Interviewer: How does a small protein grip a site that mixes charged side chains, histidines, exposed backbone and nonpolar patches? That is the problem posed by a 4,5-dioxygenase from Vibrionaceae.

The target sequence is: MQLNENRQYPQNLHHHYHAHVYFDSSSAAFAQQLRESIHHQLGVEIGRFHRKKVGPHTMWSYQILFQKNNFDTVVNWLELQRKHLSILIHGVTGDDYLDHTDNAYWLGESVELDLSAFTASPKMT

The starting 82-residue minibinder is: SVLATLIYGLLSDNPDRRDRYVERYGSEVSAADLATIERVFREYGFDPATADDDAKDAVEAELFRALGLTEEDEQAYYRAVY

Structure prediction before any mutation:
């Protein structure tokens, strides 16, 4: 029997992670400023600055890629620096749906994700 | 597709990300497709380090047209941002 009561705590259970910093037109200047600080101070890989909704993300966003060995450093730094921006943190396990549900953690207010992007079932071919 | 994934990485304004995508995926993409990407970048005067979103959108659309990328390729393209 799998016990699920500890899923609400952020746990460093995976080898690879993404974070997604969410913003909109009113917060874009700060989000860009934060992106430069992430690059300069954390040195992690950062994705494209999207002024549009892409994939499951229902706000504008950019992606940060990091690993098990810097999880605590990255997550703590993001929480201290994000101000009012929401940040999704999720494991990268090969199961996109699980990664955006059970393997996901939120800094700040959660953003509703479009999970239909993942096709709830594998293709039956 | 590998081609769509490479294009996503090449449009990044982060040079380390561009280099990593070329290293990971570049050998799996044909020389003709790479030449098409380079031609489109040249024709648009595109510099991923400085391009704004409109410039990226325009180049992205032309790459999909010039390389014959499909709706399935577009879905693979956005998987990189999950």
């Amino acid at each position: 029997m799998q016990l699920n009561e500890n899923r609400q705590y952020p746990q460093n259970l995976h080898h690879h992670y993404h974070a997604h910093v969410y913003f909109d037109s009113s917060s874009a200047a700060f989000a860009q400023q934060l992106r430069e600080s992430i690059h300069h101070q954390l040195g992690v890989e950062i994705g494209r600055f999207h002024r549009k909704k892409v994939g499951p993300h229902t706000m504008w966003s950019y992606q940060i890629l990091f690993q098990k060995n810097n999880f605590d450093t990255v997550v703590n730094w993001l929480e201290l620096q994000r101000k009012h921006l929401s940040i999704l943190i999720h494991g990268v396990t090969g199961d996109d749906y699980l990664d955006h549900t059970d393997n996901a953690y939120w800094l700040g207010e959660s953003v509703e994700l479009d999970l239909s992007a993942f096709t709830a079932s594998p293709k039956m071919t | 597709s590998v081609l769509a994934t490479l294009i996503y990485g090449l449009l990044s304004d982060n040079p380390d990300r561009r280099d990593r995508y070329v290293e990971r995926y570049g050998s799996e993409v044909s020389a003709a497709d790479l030449a098409t990407i380079e031609r489109v970048f040249r024709e648009y005067g595109f510099d991923p380090a400085t391009a704004d979103d409109d410039a990226k959108d325009a180049v992205e659309a032309e790459l999909f047209r010039a390389l014959g990328l499909t709706e399935e390729d577009e879905q693979a393209y956005y998987r990189a941002v999950y």

Designer: It has to repay the cost of stripping water from those polar groups. All structures here are computed, so every binding effect is a prediction rather than a measurement. Each candidate is built on and compared with the best design so far, the reference.

Interviewer: Does Y8L compromise binding relative to the start?

Designer: No, it's a predicted improvement, and becomes the reference. In binder helix 1, Tyr8 only grazes target Arg48 and His50, and leucine makes no lasting contact. The benefit may be indirect: binder Asp53 gains a salt bridge to target Arg48, among other changes, although binder Tyr77 loses its hydrogen bond there.

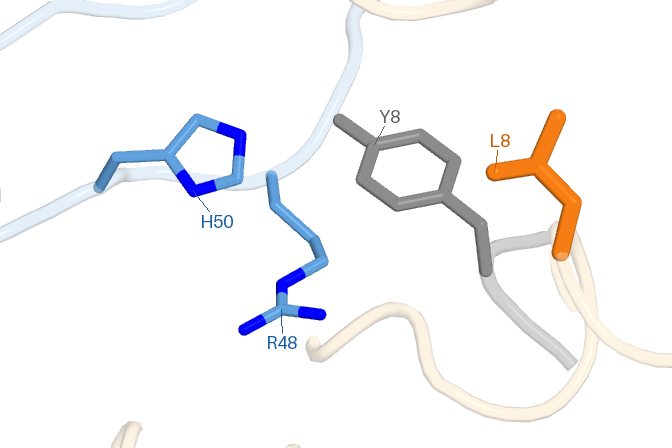
Y8L, with the old side chain gray, the new one orange, and target Arg48 and His50 blue. Each close-up shows one of several predicted models, with close polar atoms joined by dashes; the text counts only contacts that most of the models share.

Interviewer: With R79N, does the binder become less sticky?

Designer: Yes, far less, in the prediction. Arg79, in binder helix 5, forms a salt bridge with target Asp96. Short, neutral asparagine cannot replace that, and no reliable pose emerges, perhaps for want of reach.

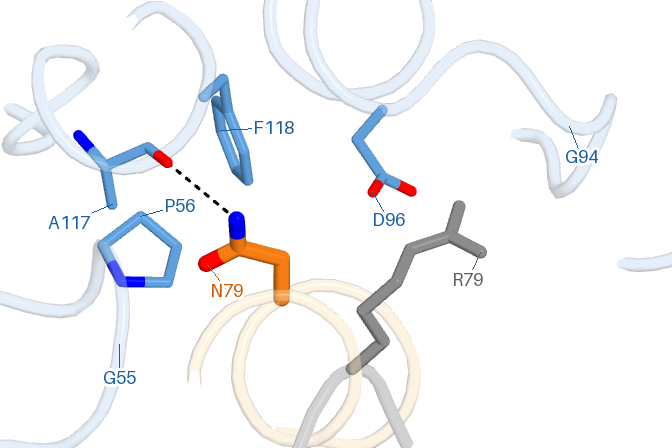
R79N beside target Gly55, Asp96 and Phe118.

Interviewer: Is binding preserved with A80Y?

Designer: No, predicted binding falls sharply. Binder Ala80 hydrogen-bonds through its backbone to target Gln63. With tyrosine there is no convincing complex, suggesting that a bulky ring fits poorly here.

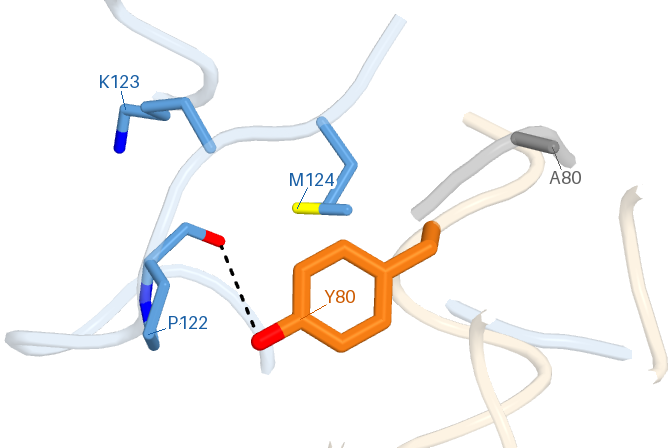
A80Y beside target Pro122, Lys123 and Met124.

Interviewer: Does A80S compromise binding?

Designer: No, it's a large predicted improvement, and is carried forward. Ser80 itself loses the bond to target Gln63 and has no steady partner, but the pose shifts. Binder Asp53 and Glu74 gain salt bridges to target Arg35 and Lys52 respectively, and binder Asn14 hydrogen-bonds to target Glu45, while binder Asp13 releases Arg35. The contacts don't explain why serine prompts this.

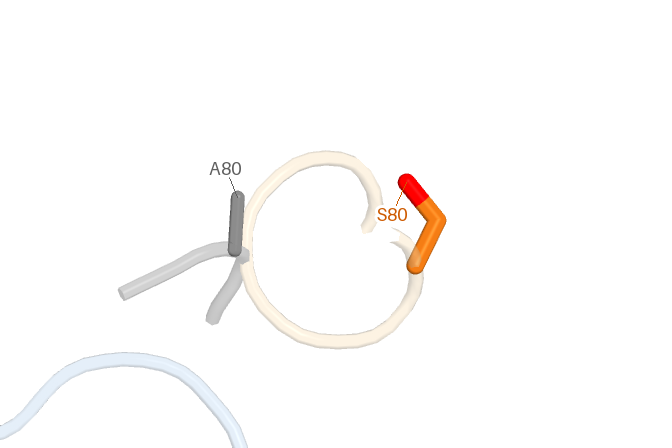
A80S, with the old binder laid onto the new pose and no target residue close enough to draw.

Interviewer: Is the binder less sticky with N14G/D53N?

Designer: Yes, it's predicted to be. Glycine at binder loop position 14 loses the hydrogen bond to target Glu45. In binder helix 4, Asn53 trades the salt bridge with target Arg35 for packing and a backbone hydrogen bond at target Phe49. Either loss could be responsible.

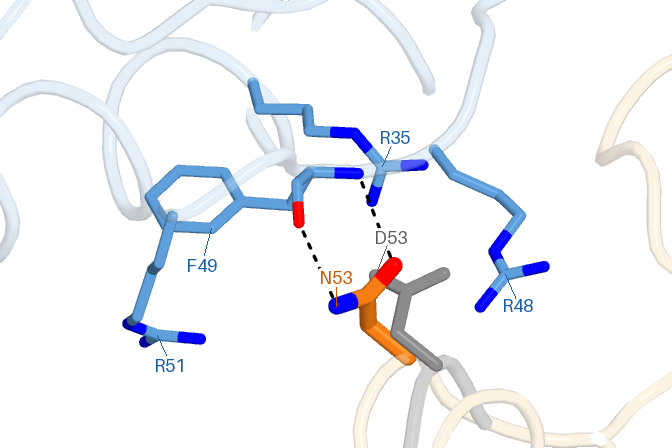
D53N beside target Arg35, Arg48 and Phe49.

Interviewer: Does binding survive Q75L/R79Y?

Designer: No, it's greatly reduced in the model, with no dependable pose. In the reference, binder Gln75 hydrogen-bonds to the backbone of target Lys53 and Gly55, and binder Arg79 now rests against target Gly55 and Ala117. Leucine's side chain cannot make those bonds, but this pair doesn't isolate either edit.

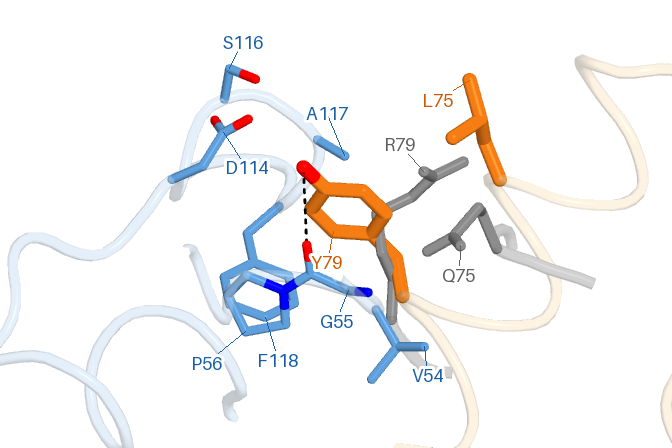
Q75L/R79Y beside target Val54, Gly55, Asp114 and Phe118.

Interviewer: Does R79L compromise binding?

Designer: Yes, severely, by prediction. Arginine's contact with target Gly55 and Ala117 gives way to no credible pose. Hydrophobicity alone seems insufficient at this position.

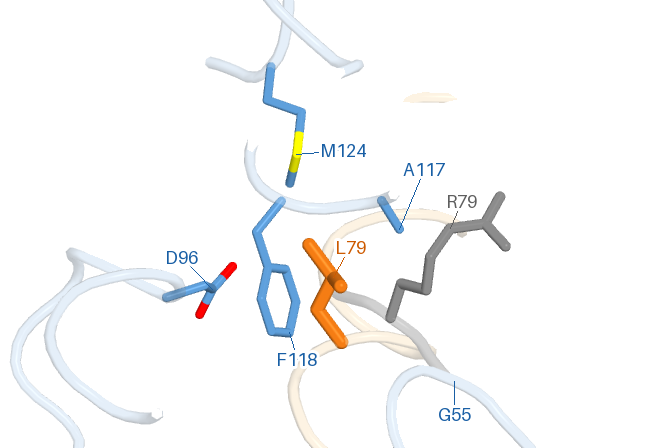
R79L beside target Gly55, Ala117 and Phe118.

Interviewer: Does Q75E make the binder less sticky?

Designer: Yes, computed binding weakens. Glutamate resembles glutamine in size but lacks its hydrogen-bond donor, which may explain why the bonds to the backbone of target Lys53 and Gly55 vanish. The pose also shifts, with target Arg35 pairing with binder Asp13 instead of Asp53.

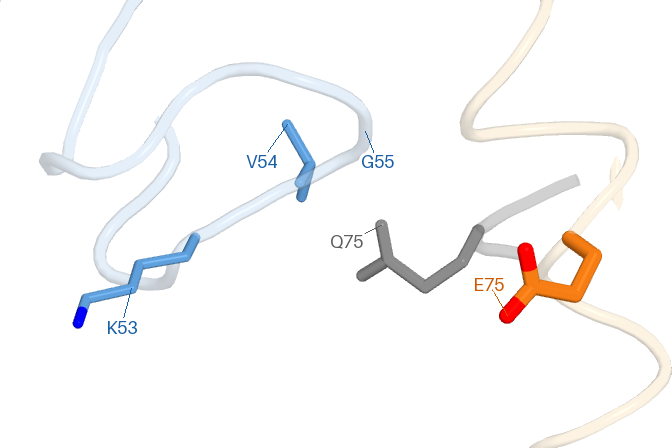
Q75E beside target Lys53, Val54 and Gly55.

Interviewer: Is binding preserved with K56W?

Designer: No, it's predicted to be much reduced. Lysine and tryptophan at this helix 4 position both lie against target Arg48, but the binder sits differently. Possibly the rigid ring cannot fit the arrangement that flexible lysine allows.

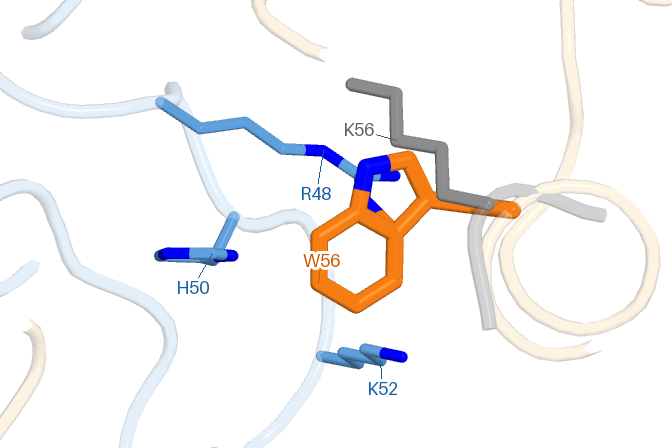
K56W near target Arg48, His50 and Lys52, with the old binder laid onto the new pose.

Interviewer: Does Y78N compromise binding?

Designer: Yes, the predicted loss is large. Binder Tyr78 lies against target His50 and Val54, and asparagine yields no trustworthy complex. That patch probably needs the ring's broad surface.

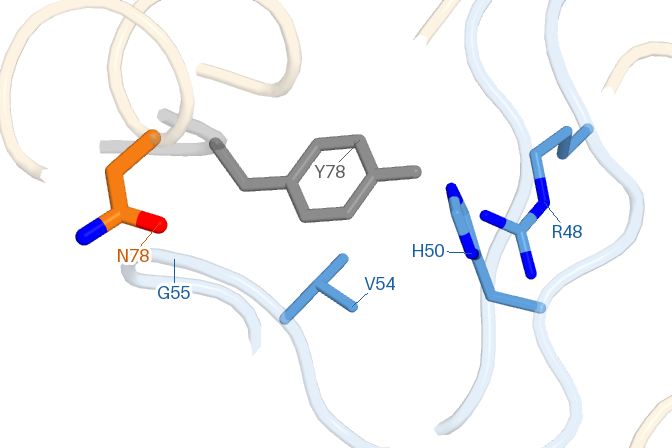
Y78N beside target His50 and Val54.

Interviewer: With D13S/R79Y, does the binder become less sticky?

Designer: No, it's predicted to be stickier, and both edits enter the reference. Binder position 13 has no steady contact before or after. Tyr79 keeps arginine's packing against target Gly55 and Ala117, adds Pro56 and Phe118, and hydrogen-bonds to Asp114 and the backbone of Gly55 and Asp114. A ring with a hydroxyl plausibly suits this mixed surface. Still, R79Y fares badly alongside Q75L and never appears alone, so the credit stays with the pair.

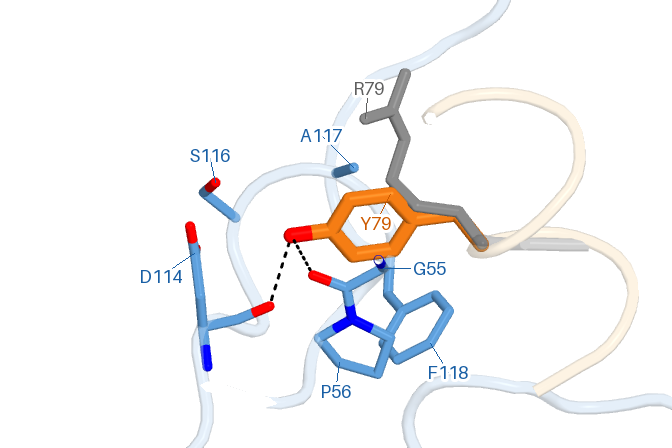
R79Y beside target Gly55, Pro56, Asp114, Ala117 and Phe118.

Interviewer: Is binding preserved with V81P?

Designer: No, modelled binding drops steeply, leaving no reliable pose. Binder Val81 hydrogen-bonds through its backbone to target Gln63. Proline lacks an amide hydrogen and restricts the backbone, so it may distort the end of helix 5.

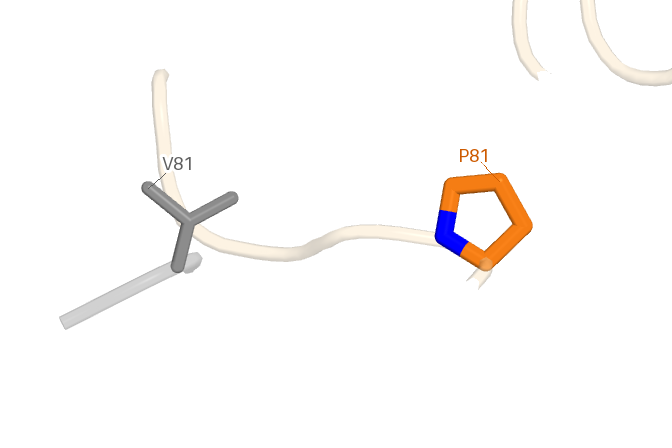
V81P laid onto the earlier design's pose, with no target residue close enough to draw.

Interviewer: Does Y78N compromise binding relative to this newer reference?

Designer: Yes, heavily again, in the prediction. Binder Tyr78 still covers target His50 and Val54, and asparagine again finds no convincing placement. The neighbouring Tyr79 apparently cannot compensate.

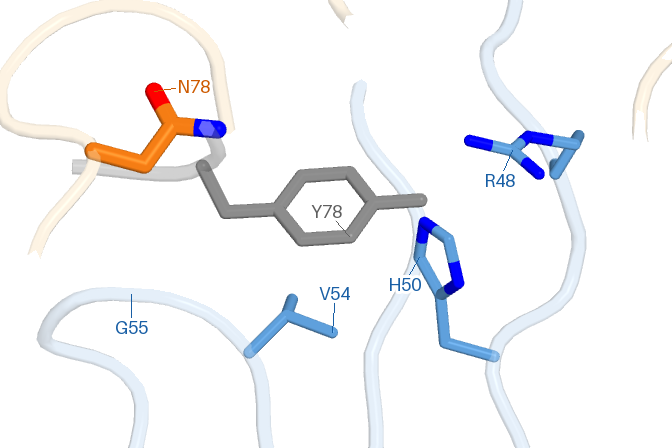
Y78N beside target Arg48, His50, Val54 and Gly55.

Interviewer: Is the E60A/Q75R candidate less sticky?

Designer: Yes, it's expected to be far less so, and its pose is uncertain. Alanine removes binder Glu60's salt bridge to target Arg48. Arginine replaces binder Gln75, which touches target Val54 and bonds to Gly55's backbone. Both make the binder more positive against a basic surface, a possible cause, though their effects can't be separated.

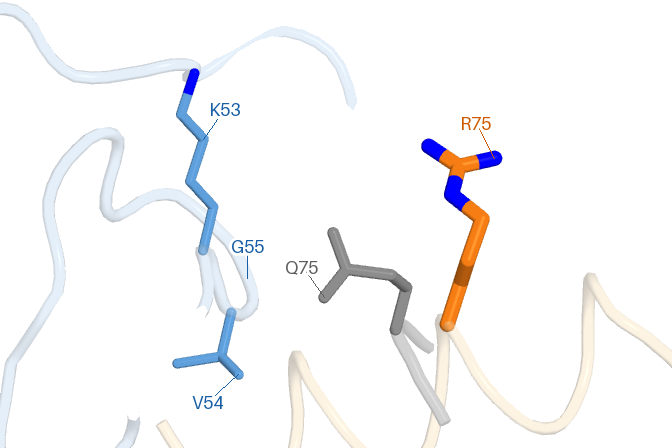
Q75R laid onto the earlier design's pose, beside target Lys53, Val54 and Gly55.

Interviewer: Is binding preserved with D53E?

Designer: Yes, essentially preserved in the model, so the reference keeps Asp53. Glutamate retains the salt bridge to target Arg35 and adds one to Arg48, while swapping a backbone hydrogen bond at target Phe49 for packing. Either acid seems to serve.

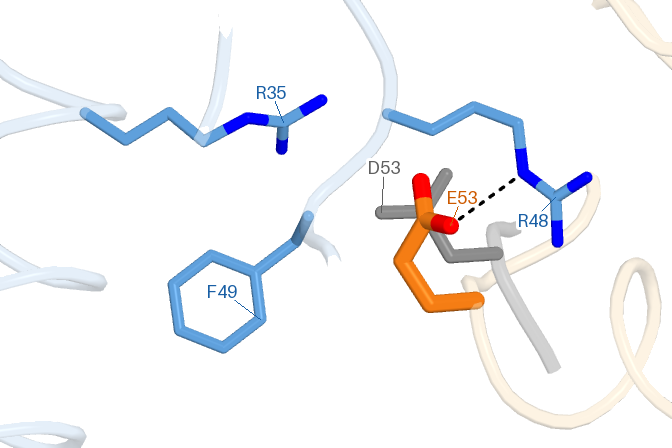
D53E beside target Arg35, Arg48 and Phe49.

Interviewer: Does K56D/Y78K compromise binding?

Designer: Yes, greatly, by prediction, with no dependable complex. In the reference, binder Lys56 leans on target Arg48, and binder Tyr78 on target His50 and Val54. Other replacements at each position fare badly alone, so either edit could contribute.

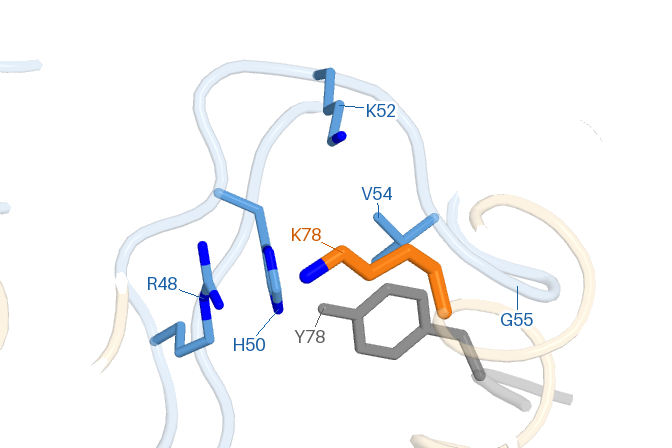
Y78K beside target His50, Lys52 and Val54.

Interviewer: With Y82F, does the binder become less sticky?

Designer: Yes, predicted binding is weaker. The binder's terminal ring still nestles against target His20, Val54, His57 and Gln63, but loses its contacts with His50, including a hydrogen bond. Its backbone bond to target His90 also goes. The hydroxyl probably helps seat the residue among these histidines.

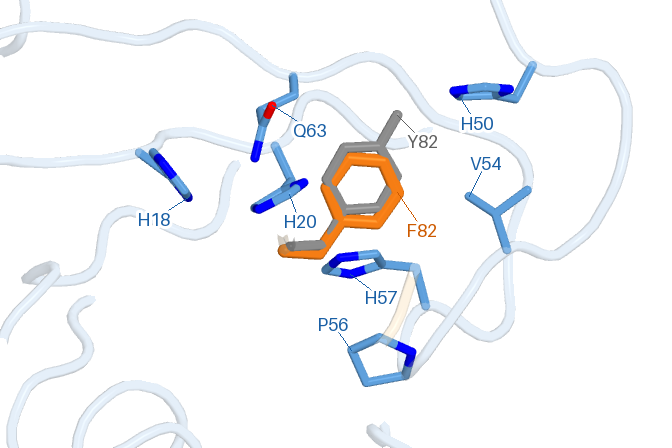
Y82F beside target His20, His50, His57 and Gln63.

Interviewer: Is binding preserved with D57E/E74L?

Designer: No, it's computed to be far weaker, without a credible pose. Binder Asp57 pairs with target Arg48, and binder Glu74 with target Lys52. One edit lengthens an acid and the other removes a charge, so altered geometry, lost attraction or both may matter.

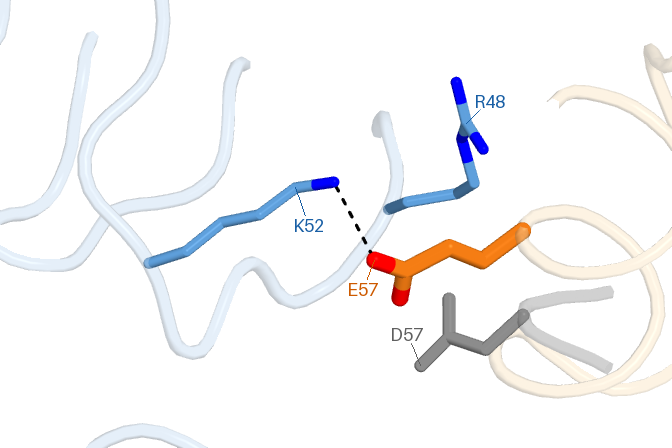
D57E beside target Arg48 and Lys52.

Interviewer: Does L11Y/D53E compromise binding?

Designer: Yes, the modelled loss is large. Binder Tyr11 presses against target Arg48, which leucine only brushes. Binder Glu53 bridges to Arg48 rather than target Arg35, and binder Asn14 loses its bond to target Glu45. Since D53E alone changes little, suspicion falls on the tyrosine or the combination.

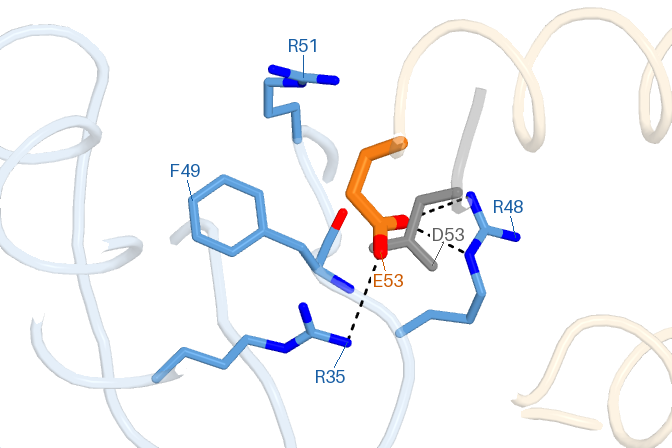
D53E beside target Arg35, Arg48, Phe49 and Arg51.

Interviewer: Which design comes out best?

Designer: The one carrying Y8L/D13S/R79Y/A80S, predicted to bind far better than the start, with a confidently modelled interface.

Its sequence is: SVLATLILGLLSSNPDRRDRYVERYGSEVSAADLATIERVFREYGFDPATADDDAKDAVEAELFRALGLTEEDEQAYYYSVY

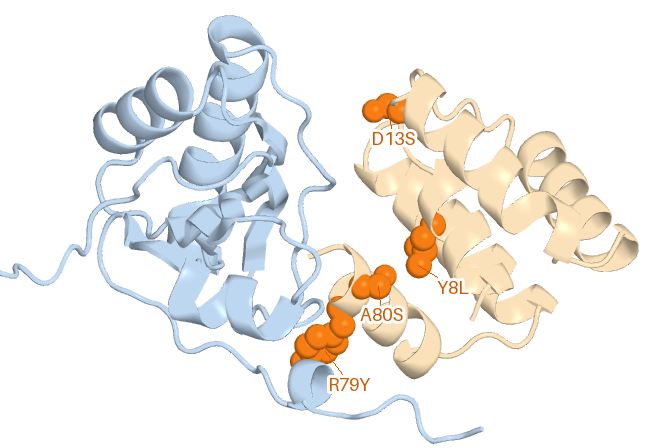
The final complex, with the target pale blue, the binder pale orange, and side chains that differ from the start as orange spheres.

Interviewer: What does this target want from a binder?

Designer: The predictions favor acids facing its basic residues: binder Asp53, or glutamate, at target Arg35, binder Asp57 and Glu60 at target Arg48, and binder Glu74 at target Lys52. Binder Lys56 also packs against Arg48, while binder Asn14 and Arg17 engage target Glu45.

They also favor tyrosines near the binder's end: Tyr78 on target His50 and Val54, Tyr79 spanning the target's Gly55 and Asp114 regions, and Tyr82 among its histidines. Around these, they prefer glutamine at binder position 75 for bonding to target backbone, plus serine at 80 and leucine at 8, though neither of those holds a steady contact. They argue against bulky rings at 56, 80 and probably 11, asparagine or leucine at 79, proline at 81, and removing Tyr78's ring or Tyr82's hydroxyl.